# Substitutions in an antibody Fv against a Xanthomonas colicin immunity domain

The target was a colicin immunity domain-containing protein from Xanthomonas, and the sequence used may represent a single domain of it. The binding site was largely helical and also included a loop carrying two adjacent tyrosines. All structures and effects described here were predicted, and none rests on a measurement.

Target sequence: MKNRLGTYIDLLSGFVNGNVGALDFQKAYLEKFKKETARLDESIYNLLDAFFGDVDAYTDDQELLRENPSYYLDEKALRARASQVMSDLWNRRSARG

Starting Fv: VH: EVQLVQSGAEVKKPGASVKVSCKASGYTFTYHQMHWVRQAPGQGLEWMGRISLFRGNTNYAQKFQGRVTMTRDTSISTAYMELSRLRSDDTAVYYCARRSLGYWGQGTLVTVSS VL: QSVLTQPPSVSEAPRQRVTISCSGSSSNIGSKLVHWYQQLPGKAPKLLIYYNNFRPAGVSDRFSGSKSGTSASLAISGLQSEDEADYYCAAIDSSTYDWVFGGGTKLTVL

Predicted complex (target, then binder):
């Protein structure tokens, strides 16, 4: 659990801080979550699963962004969402009772 | 092109069940949560629950626990919402919506009348 | 009985500016991203503003969102008759991860 959650936070931090590009982050996150087998707390799983859809919706293709603006995210939107997800994961990690 | 197409309007009697479908196209169906939201005539939006299409687990709003069932058939990219023991105040338009409620189906009117 | 509180209606003259408030708590608006939906009569809700202040492509820059503390605001400038609609704010609740909505605000352009 602790190491598992920390690996998601590390991946998010790399993207949020600009150390990892959006396309590389997208590929890494999608692969990581597809391979996720741990029994995660339901609230953590729901957060990671919701974000999985946001990451899948990222594109740098300007035609797709114009064609389906309510579906696709650009890098700026993905980074804003990733920042919120990282904050939420930190709060869950700290909120053990 | 991303589309969410819902099944047609339904008229039901109190005590019956209704099952609304939502067929998705234009994206990888299992990578996104599907949400269900309803709106009674002249009223606001009410979140009913969600299904993770990847693993199939669900979370329901407390108000609907015990009466709602959300399922999916990944082979035809279709999500379902079934509401049982219908009563007149379940008359509403039912929407499917995906990914942070960013994209909505056209809505399905369910009328419950005696 | 909505979790988020919005005024039931607002009205303003054409070409003027209006704001629609959305009041919540630390468990929703205070800690989560806020979204806004426009619902034209007889239509499904349409995403208008997401992640507090982002606009989808195709949404006019006359629409803007902001958030402060446990409150959020939608501003509409240069009001036009086609802006007449119901407007809803939404956020996730941090304890349940349920989506919660405001009660909706009917905008009338006089």
């Amino acid at each position: 659990m602790k190491n598992r959650l920390g690996t998601y936070i590390d991946l998010l931090s790399g993207f949020v801080n600009g150390n990892v590009g959006a396309l590389d982050f997208q590929k890494a996150y999608l692969e990581k979550f597809k391979k996720e087998t741990a029994r995660l707390d339901e609230s953590i799983y729901n957060l990671l699963d919701a974000f999985f859809g946001d990451v899948d919706a990222y594109t740098d293709d300007q035609e797709l962004l114009r064609e389906n603006p309510s579906y696709y995210l650009d890098e700026k939107a993905l980074r804003a969402r990733a920042s919120q997800v990282m904050s939420d994961l930190w709060n869950r990690r700290s909120a053990r009772g | 092109e991303v589309q969410l197409v819902q099944s047609g309007a339904e008229v039901k009697k109190p005590g019956a069940s209704v099952k609304v479908s939502c067929k998705a196209s234009g994206y990888t169906f299992t990578y996104h949560q599907m949400h269900w939201v309803r709106q009674a005539p002249g009223q606001g939006l009410e979140w009913m629950g969600r299904i993770s299409l990847f693993r199939g687990n669900t979370n329901y709003a407390q108000k609907f626990q015990g009466r709602v069932t959300m399922t999916r058939d990944t082979s035809i990219s279709t999500a379902y919402m079934e509401l049982s023991r219908l009563r007149s105040d379940d008359t509403a338009v039912y929407y499917c919506a995906r990914r942070s409620l960013g994209y909505w189906g056209q809505g399905t009117l369910v009328t419950v009348s005696s | 009985q909505s979790v988020l509180t919005q005024p039931p209606s607002v009205s303003e003259a054409p070409r003027q500016r209006v704001t629609i408030s959305c009041s919540g708590s630390s468990s929703n608006i205070g800690s989560k991203l806020v979204h806004w939906y426009q619902q034209l009569p007889g239509k499904a809700p349409k995403l208008l503003i997401y992640y507090n202040n982002f606009r989808p492509a195709g949404v006019s820059d006359r629409f803007s969102g902001s958030k402060s503390g446990t409150s959020a605001s939608l501003a509409i400038s240069g009001l036009q008759s086609e802006d007449e609609a119901d407007y809803y704010c939404a956020a996730i609740d941090s304890s349940t991860y349920d989506w919660v909505f405001g009660g909706g605000t009917k905008l009338t352009v006089l």

Residues were numbered sequentially along each chain, not by an antibody scheme. Those marked heavy or light belong to the binder, and all others to the target. Each trial was compared with its parent sequence, the best design at that point.

## Heavy CDR3, the light framework and light CDR1

Trial 1 combined heavy G102Y in CDR3 with light Y50V in the framework. Heavy Gly102 had only grazed target Ser70, while light Tyr50 had rested against Leu73 and Ala77. The predicted change in binding was a large decrease, and the pair was discarded. The variant could not be placed reliably on the target. Crowding at the glycine site or loss of the framework ring could have been responsible.

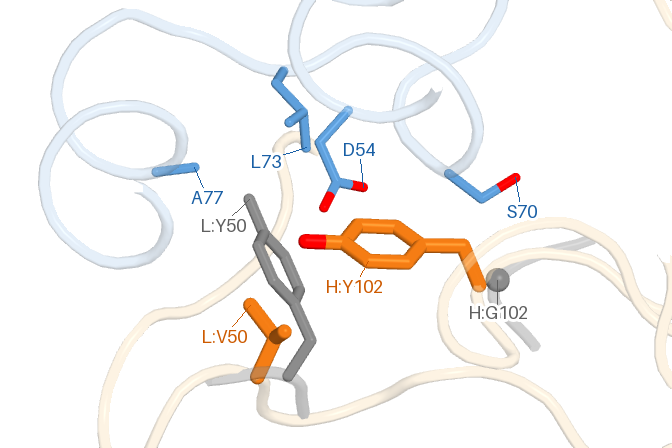
Heavy G102Y and light Y50V, with old side chains in gray, new ones in orange, and target Asp54, Ser70, Leu73 and Ala77 in blue. Here and below, any dashes link polar atoms that lie close in one sampled model; the description keeps to bonds found in a majority of the models.

Trial 2 introduced light S31P and L33H into CDR1. Both original residues had met target Gln84, light Ser31 through a backbone hydrogen bond and light Leu33 through packing. The variant showed much poorer predicted binding and was dropped. No dependable complex emerged. Proline restricts the backbone and histidine is more polar than leucine, so either might have disturbed the fit around Gln84.

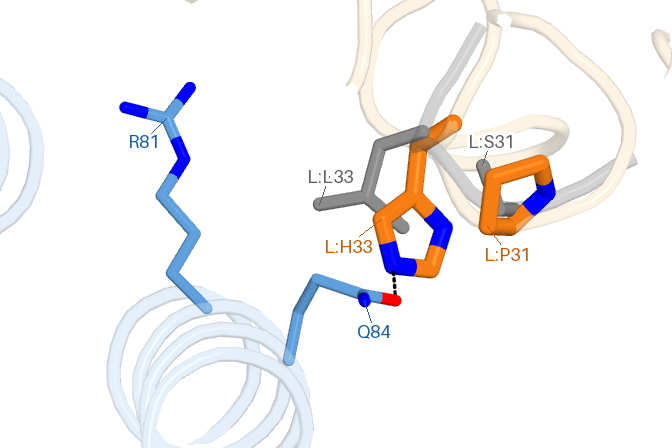
Light S31P and L33H with target Arg81 and Gln84.

Trial 3 made light S31D alone, at the serine whose backbone had bonded to target Gln84. The result was predicted to be a better binder and became the parent sequence. Light Asp31 kept that bond. Elsewhere, heavy Val2, heavy Phe54 and light Leu47 gained packing with Asn68, Phe52 and Ser70, respectively, while heavy Arg99 lost packing with Gly53 and Asp54. The local contacts did not explain the gain.

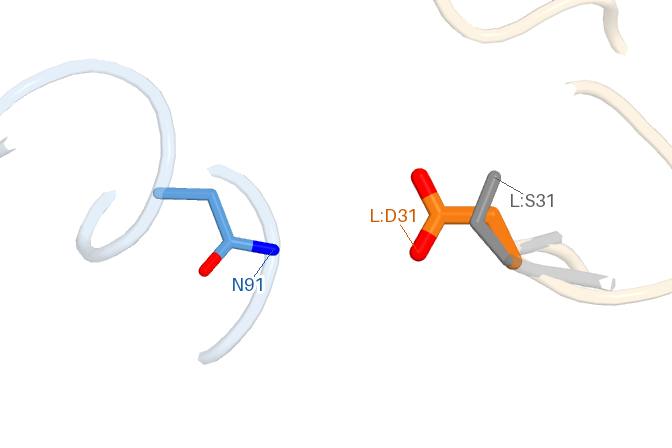
Light S31D with target Asn91.

## Heavy CDR1 and CDR2 along the target helices

Trial 4 paired heavy Y31N with heavy R55S. Heavy Tyr31 had lain against target Lys34, Phe52 and Asp56, with a hydrogen bond to Lys34 and a backbone bond to Gly53. Heavy Arg55 had contacted Tyr45 and bonded to the Glu36 backbone. Computed binding decreased, and the parent was retained. Heavy Asn31 still touched Phe52 and bonded to Asp56, and heavy Ser55 bonded to Tyr45. The shorter side chains no longer reached Lys34 or Glu36, which may have outweighed the new bonds.

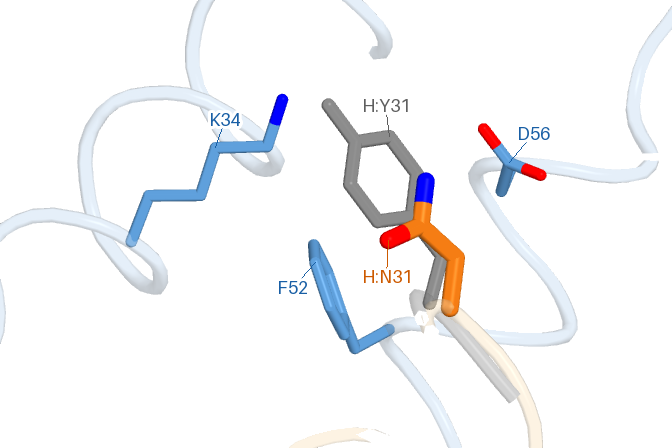
Heavy Y31N with target Lys34, Phe52 and Asp56.

In trial 5, heavy H32I replaced a histidine that had packed against target Gly53 and Tyr71 and hydrogen-bonded to Asp56 and Tyr71. The variant showed essentially unchanged predicted binding and was not kept. Heavy Ile32 made only marginal contact with Gly53. The histidine's bonds were apparently dispensable, or were offset by changes such as a new bond from heavy Arg55 to the Phe33 backbone.

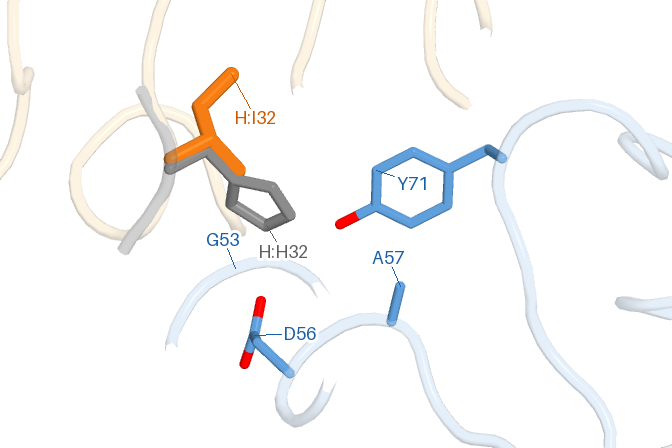
Heavy H32I with target Gly53, Asp56, Ala57 and Tyr71.

Trial 6 tested heavy H32Q at the same histidine, beside target Gly53, Asp56 and Tyr71. This Fv was expected to bind better than the parent, and the substitution was carried forward. Heavy Gln32 preserved the packing and the Tyr71 bond, and bonded to the Gly53 backbone in place of Asp56. Heavy Asn57 also gained a bond to Tyr45. A flexible amide probably suited these polar partners, offering bonds that isoleucine could not form and a reach different from histidine's.

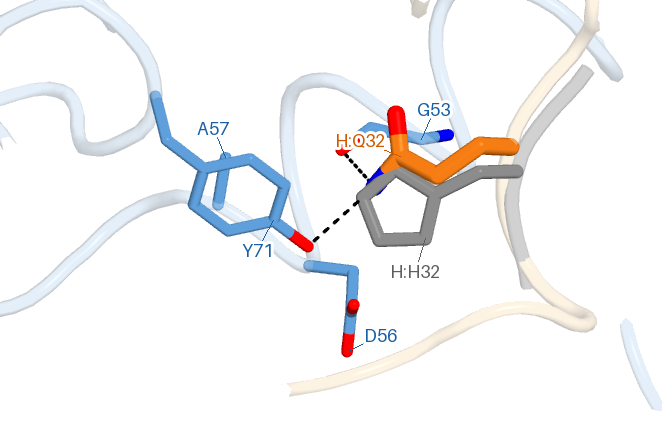
Heavy H32Q with target Gly53, Asp56, Ala57 and Tyr71.

## The CDR3 loops and the light-chain surface

Trial 7 combined heavy G102E with light F54T. Heavy Gly102 had just brushed target Ser70, and light Phe54 in CDR2 had covered Lys76, Ala77 and Ala80. Predicted binding fell sharply, and neither substitution was kept. The model gave no reliable arrangement of the complex. As in trial 1, replacement of the glycine coincided with loss of a light-chain aromatic ring, so the two possible causes could not be separated.

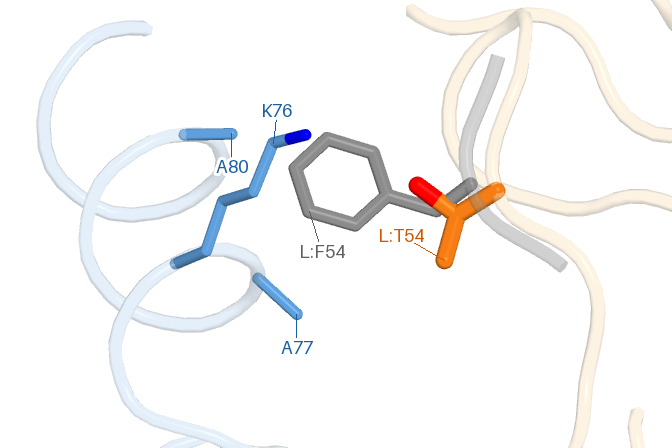
Light F54T with target Lys76, Ala77 and Ala80.

Trial 8 made heavy L101P in CDR3, where the leucine had held no consistent contact with the target. The variant showed better predicted binding and became the parent sequence. Heavy Pro101 lay against Ser70, Tyr71, Tyr72 and Leu73. Heavy CDR1 also adjusted: heavy Tyr27 reached Leu64, and heavy Tyr31 lost Lys34 but gained a backbone bond to Asp56. The compact, rigid ring may have shaped CDR3 to match the target loop.

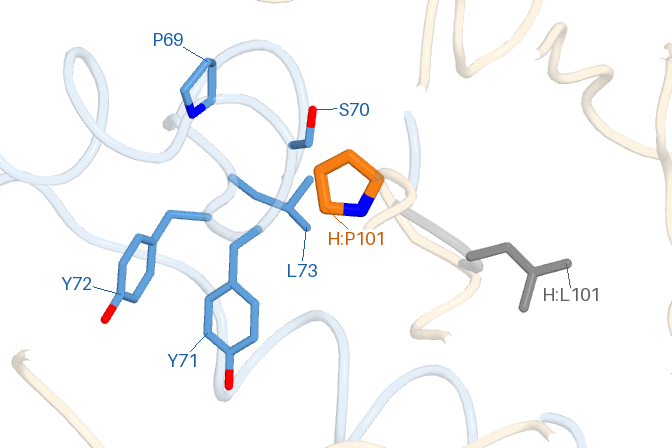
Heavy L101P, with the old binder laid onto the new pose, beside target Pro69 through Leu73.

In trial 9, light Y97L replaced a CDR3 tyrosine that by then rested on target Asn46 and Leu47. The variant was predicted to be on par with the parent, which was retained. Light Leu97 touched the same residues, suggesting that hydrophobic bulk was enough for this contact in that background.

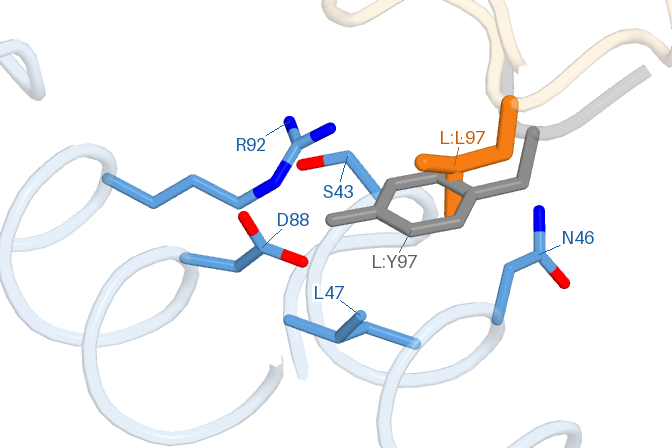
Light Y97L with target Ser43, Asn46, Leu47, Asp88 and Arg92.

Trial 10 introduced light Y51N in CDR2, where the tyrosine had spanned target Leu73, Ala77 and Arg81. The computed effect on binding was a large decrease, and the substitution was rejected. Light Asn51 touched and hydrogen-bonded to Arg81 but lost Leu73 and Ala77, and light Phe54 lost Ala80. A small amide apparently could not replace the ring's coverage of this largely nonpolar patch, even with an added bond.

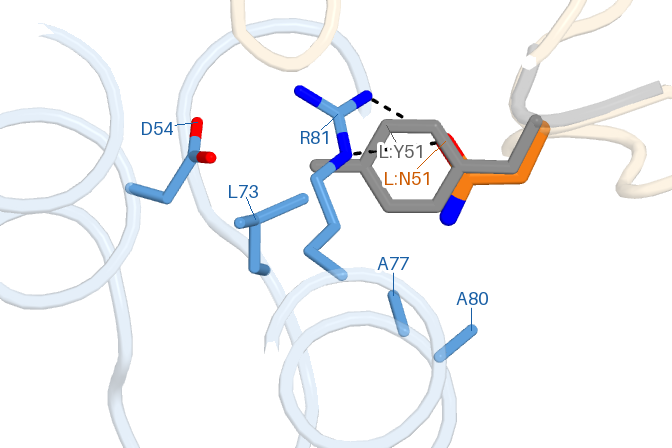
Light Y51N with target Asp54, Leu73, Ala77, Ala80 and Arg81.

Trial 11 joined light K32Q in CDR1 with light S94Y in CDR3. Light Lys32 had formed a salt bridge with target Asp88, whereas light Ser94 had made no persistent contact. The variant showed better predicted binding, and both substitutions entered the parent sequence. Light Gln32 hydrogen-bonded to Gln84 and Asp88, while light Tyr94 packed against Asp88 and Arg92 and bonded to Arg92 through its backbone. Light Tyr97 also gained a bond to Arg92, although light Asp31 lost its bond to Gln84. Broader coverage of this helix probably outweighed the lost salt bridge, but neither substitution could be credited alone.

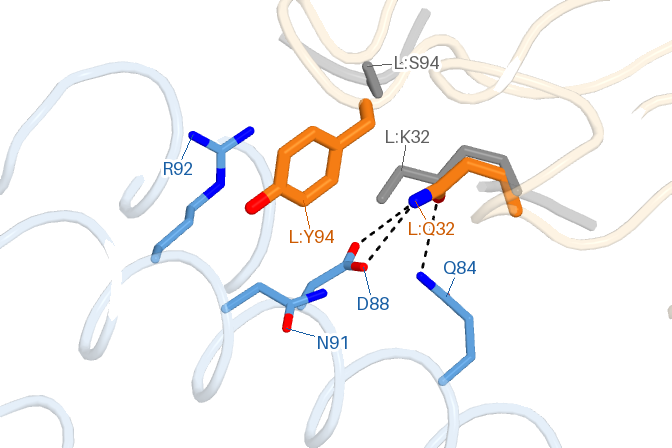
Light K32Q and S94Y with target Gln84, Asp88, Asn91 and Arg92.

Trial 12 made light D31R and Y51R. Light Asp31 had only skimmed target Gln84 and Asp88, and light Tyr51 had still covered Leu73, Ala77 and Arg81. This Fv was predicted to be a much poorer binder than the parent and was set aside. Its position on the target was uncertain. Loss of the ring would agree with trial 10, and positive charge near Arg81 may have been unfavorable, but a contribution from light D31R could not be excluded.

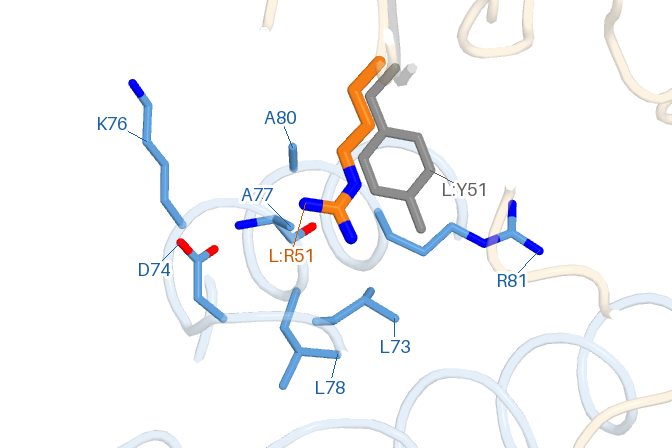
Light Y51R, with the variant laid onto the earlier design's pose, near target Leu73, Lys76, Ala77, Ala80 and Arg81.

In trial 13, heavy P101W replaced the proline lying along target Ser70 through Leu73. Modelled binding decreased greatly, so the proline stayed. Heavy Trp101 retained only Leu73, and heavy Thr30 lost its packing with Tyr71. Since leucine and tryptophan both fared worse than proline, shape and backbone restraint seemed to matter more here than hydrophobic size.

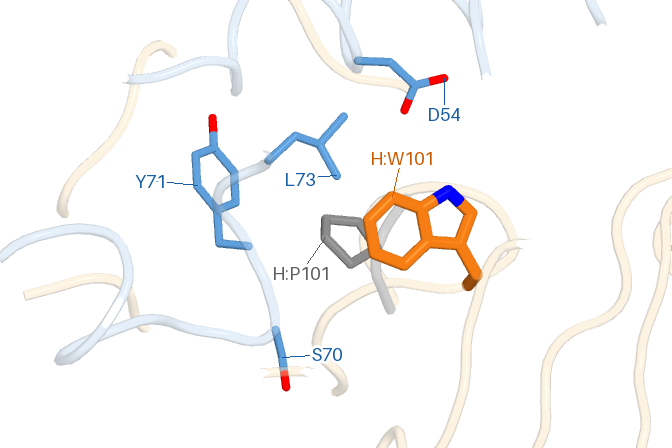
Heavy P101W, with the old binder laid onto the new pose, beside target Asp54, Ser70, Tyr71 and Leu73.

## The CDR2 loops and heavy CDR1

Trial 14 tested heavy R55H. The arginine had packed against target Phe33 and Tyr45, bonding to Tyr45 and the Phe33 backbone. The variant showed about the same predicted binding and was not adopted. Heavy His55 reproduced these contacts apart from the backbone bond, which suggested that arginine's length and charge were not essential.

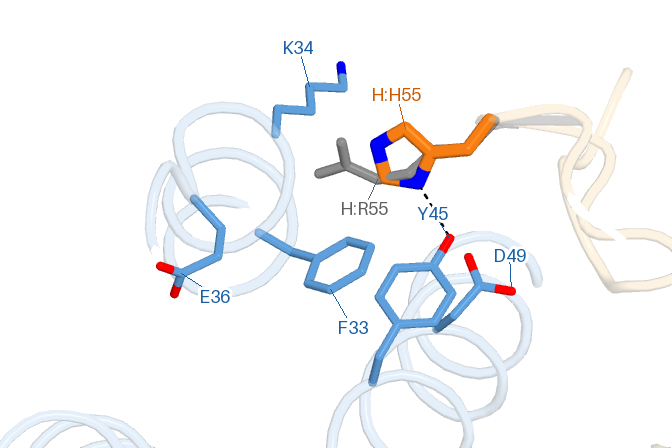
Heavy R55H with target Phe33, Lys34, Glu36, Tyr45 and Asp49.

Trial 15 combined heavy F54M and R55K. Heavy Phe54 had contacted target Lys34 and Phe52, and heavy Arg55 had engaged Phe33 and Tyr45. The result was expected to bind less well than the parent and was dropped. Heavy Met54 kept only Phe52, and heavy Lys55 touched Tyr45 without a hydrogen bond. Flexible chains may have fitted this aromatic surface less well than the flat ring and guanidinium group, although their separate effects were unresolved.

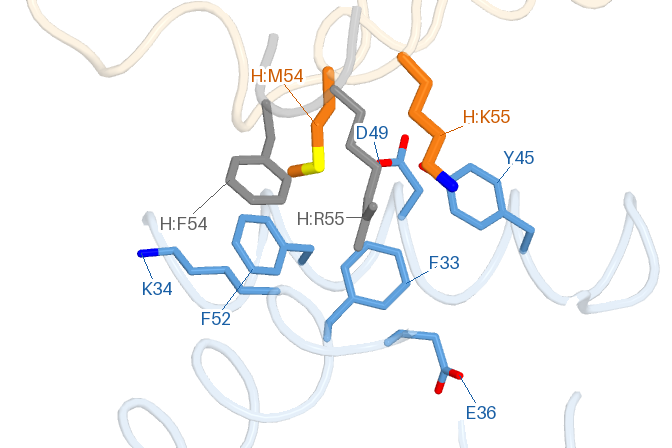
Heavy F54M and R55K with target Phe33, Lys34, Tyr45 and Phe52.

Trial 16 paired heavy Y27M in CDR1 with light P56Y in CDR2. Heavy Tyr27 had touched target Leu64, and light Pro56 had rested on Pro69. Predicted binding decreased, leaving the parent in place. Heavy Met27 contacted Tyr71 instead, while light Tyr56 packed against Pro69 and Ser70 and bonded to the Pro69 backbone. Heavy Thr30 lost Tyr71, and heavy Tyr31 lost its backbone bond to Asp56. This rearrangement of heavy CDR1 may have cost more than the new contacts supplied, but neither substitution was tested alone.

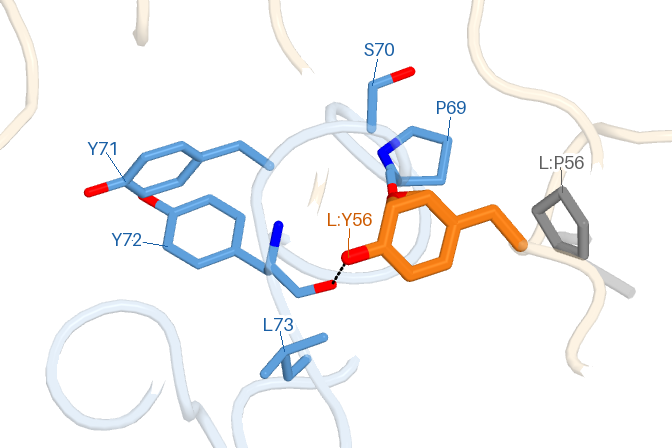
Light P56Y with target Pro69 through Leu73.

## The interface as a whole

The best design came from trial 11 and carried heavy H32Q and L101P with light S31D, K32Q and S94Y. It was predicted to bind far better than the starting Fv, and its interface was modelled with confidence.

Final Fv: VH: EVQLVQSGAEVKKPGASVKVSCKASGYTFTYQQMHWVRQAPGQGLEWMGRISLFRGNTNYAQKFQGRVTMTRDTSISTAYMELSRLRSDDTAVYYCARRSPGYWGQGTLVTVSS VL: QSVLTQPPSVSEAPRQRVTISCSGSSSNIGDQLVHWYQQLPGKAPKLLIYYNNFRPAGVSDRFSGSKSGTSASLAISGLQSEDEADYYCAAIDYSTYDWVFGGGTKLTVL

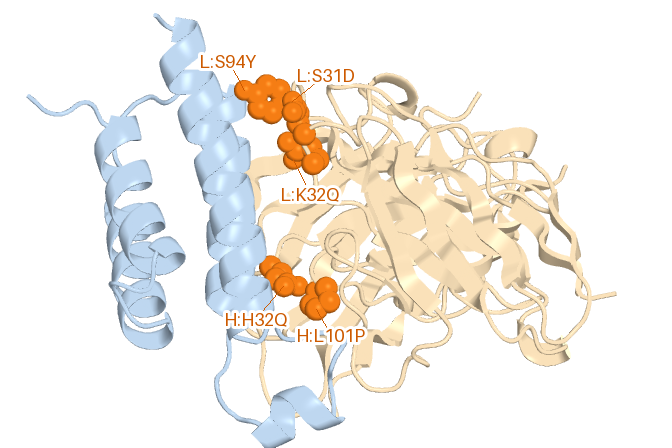
The whole final complex, with the target in pale blue, the binder in pale orange, and side chains that differ from the start as orange spheres.

The predictions favored proline at heavy 101 against the target loop from Ser70 to Leu73, and tyrosine at light 51 over Leu73, Ala77 and Arg81. Single substitutions also supported glutamine at heavy 32 beside Gly53 and, for unclear reasons, aspartate at light 31. Along Gln84, Asp88 and Arg92, an amide at light 32 and an aromatic ring at light 94 were favored as a pair. Near Phe33, Tyr45 and Phe52, flat side chains appeared preferable, with phenylalanine at heavy 54 and either arginine or histidine at heavy 55.

The predictions argued most directly against tryptophan at heavy 101 and a small polar residue at light 51. Paired substitutions gave less specific grounds to avoid enlarging heavy Gly102, altering light CDR1 with proline and histidine, or removing the rings of light Tyr50, light Phe54, heavy Tyr27 and heavy Tyr31. Overall, they favored hydrogen bonds added alongside close packing over those gained at its expense.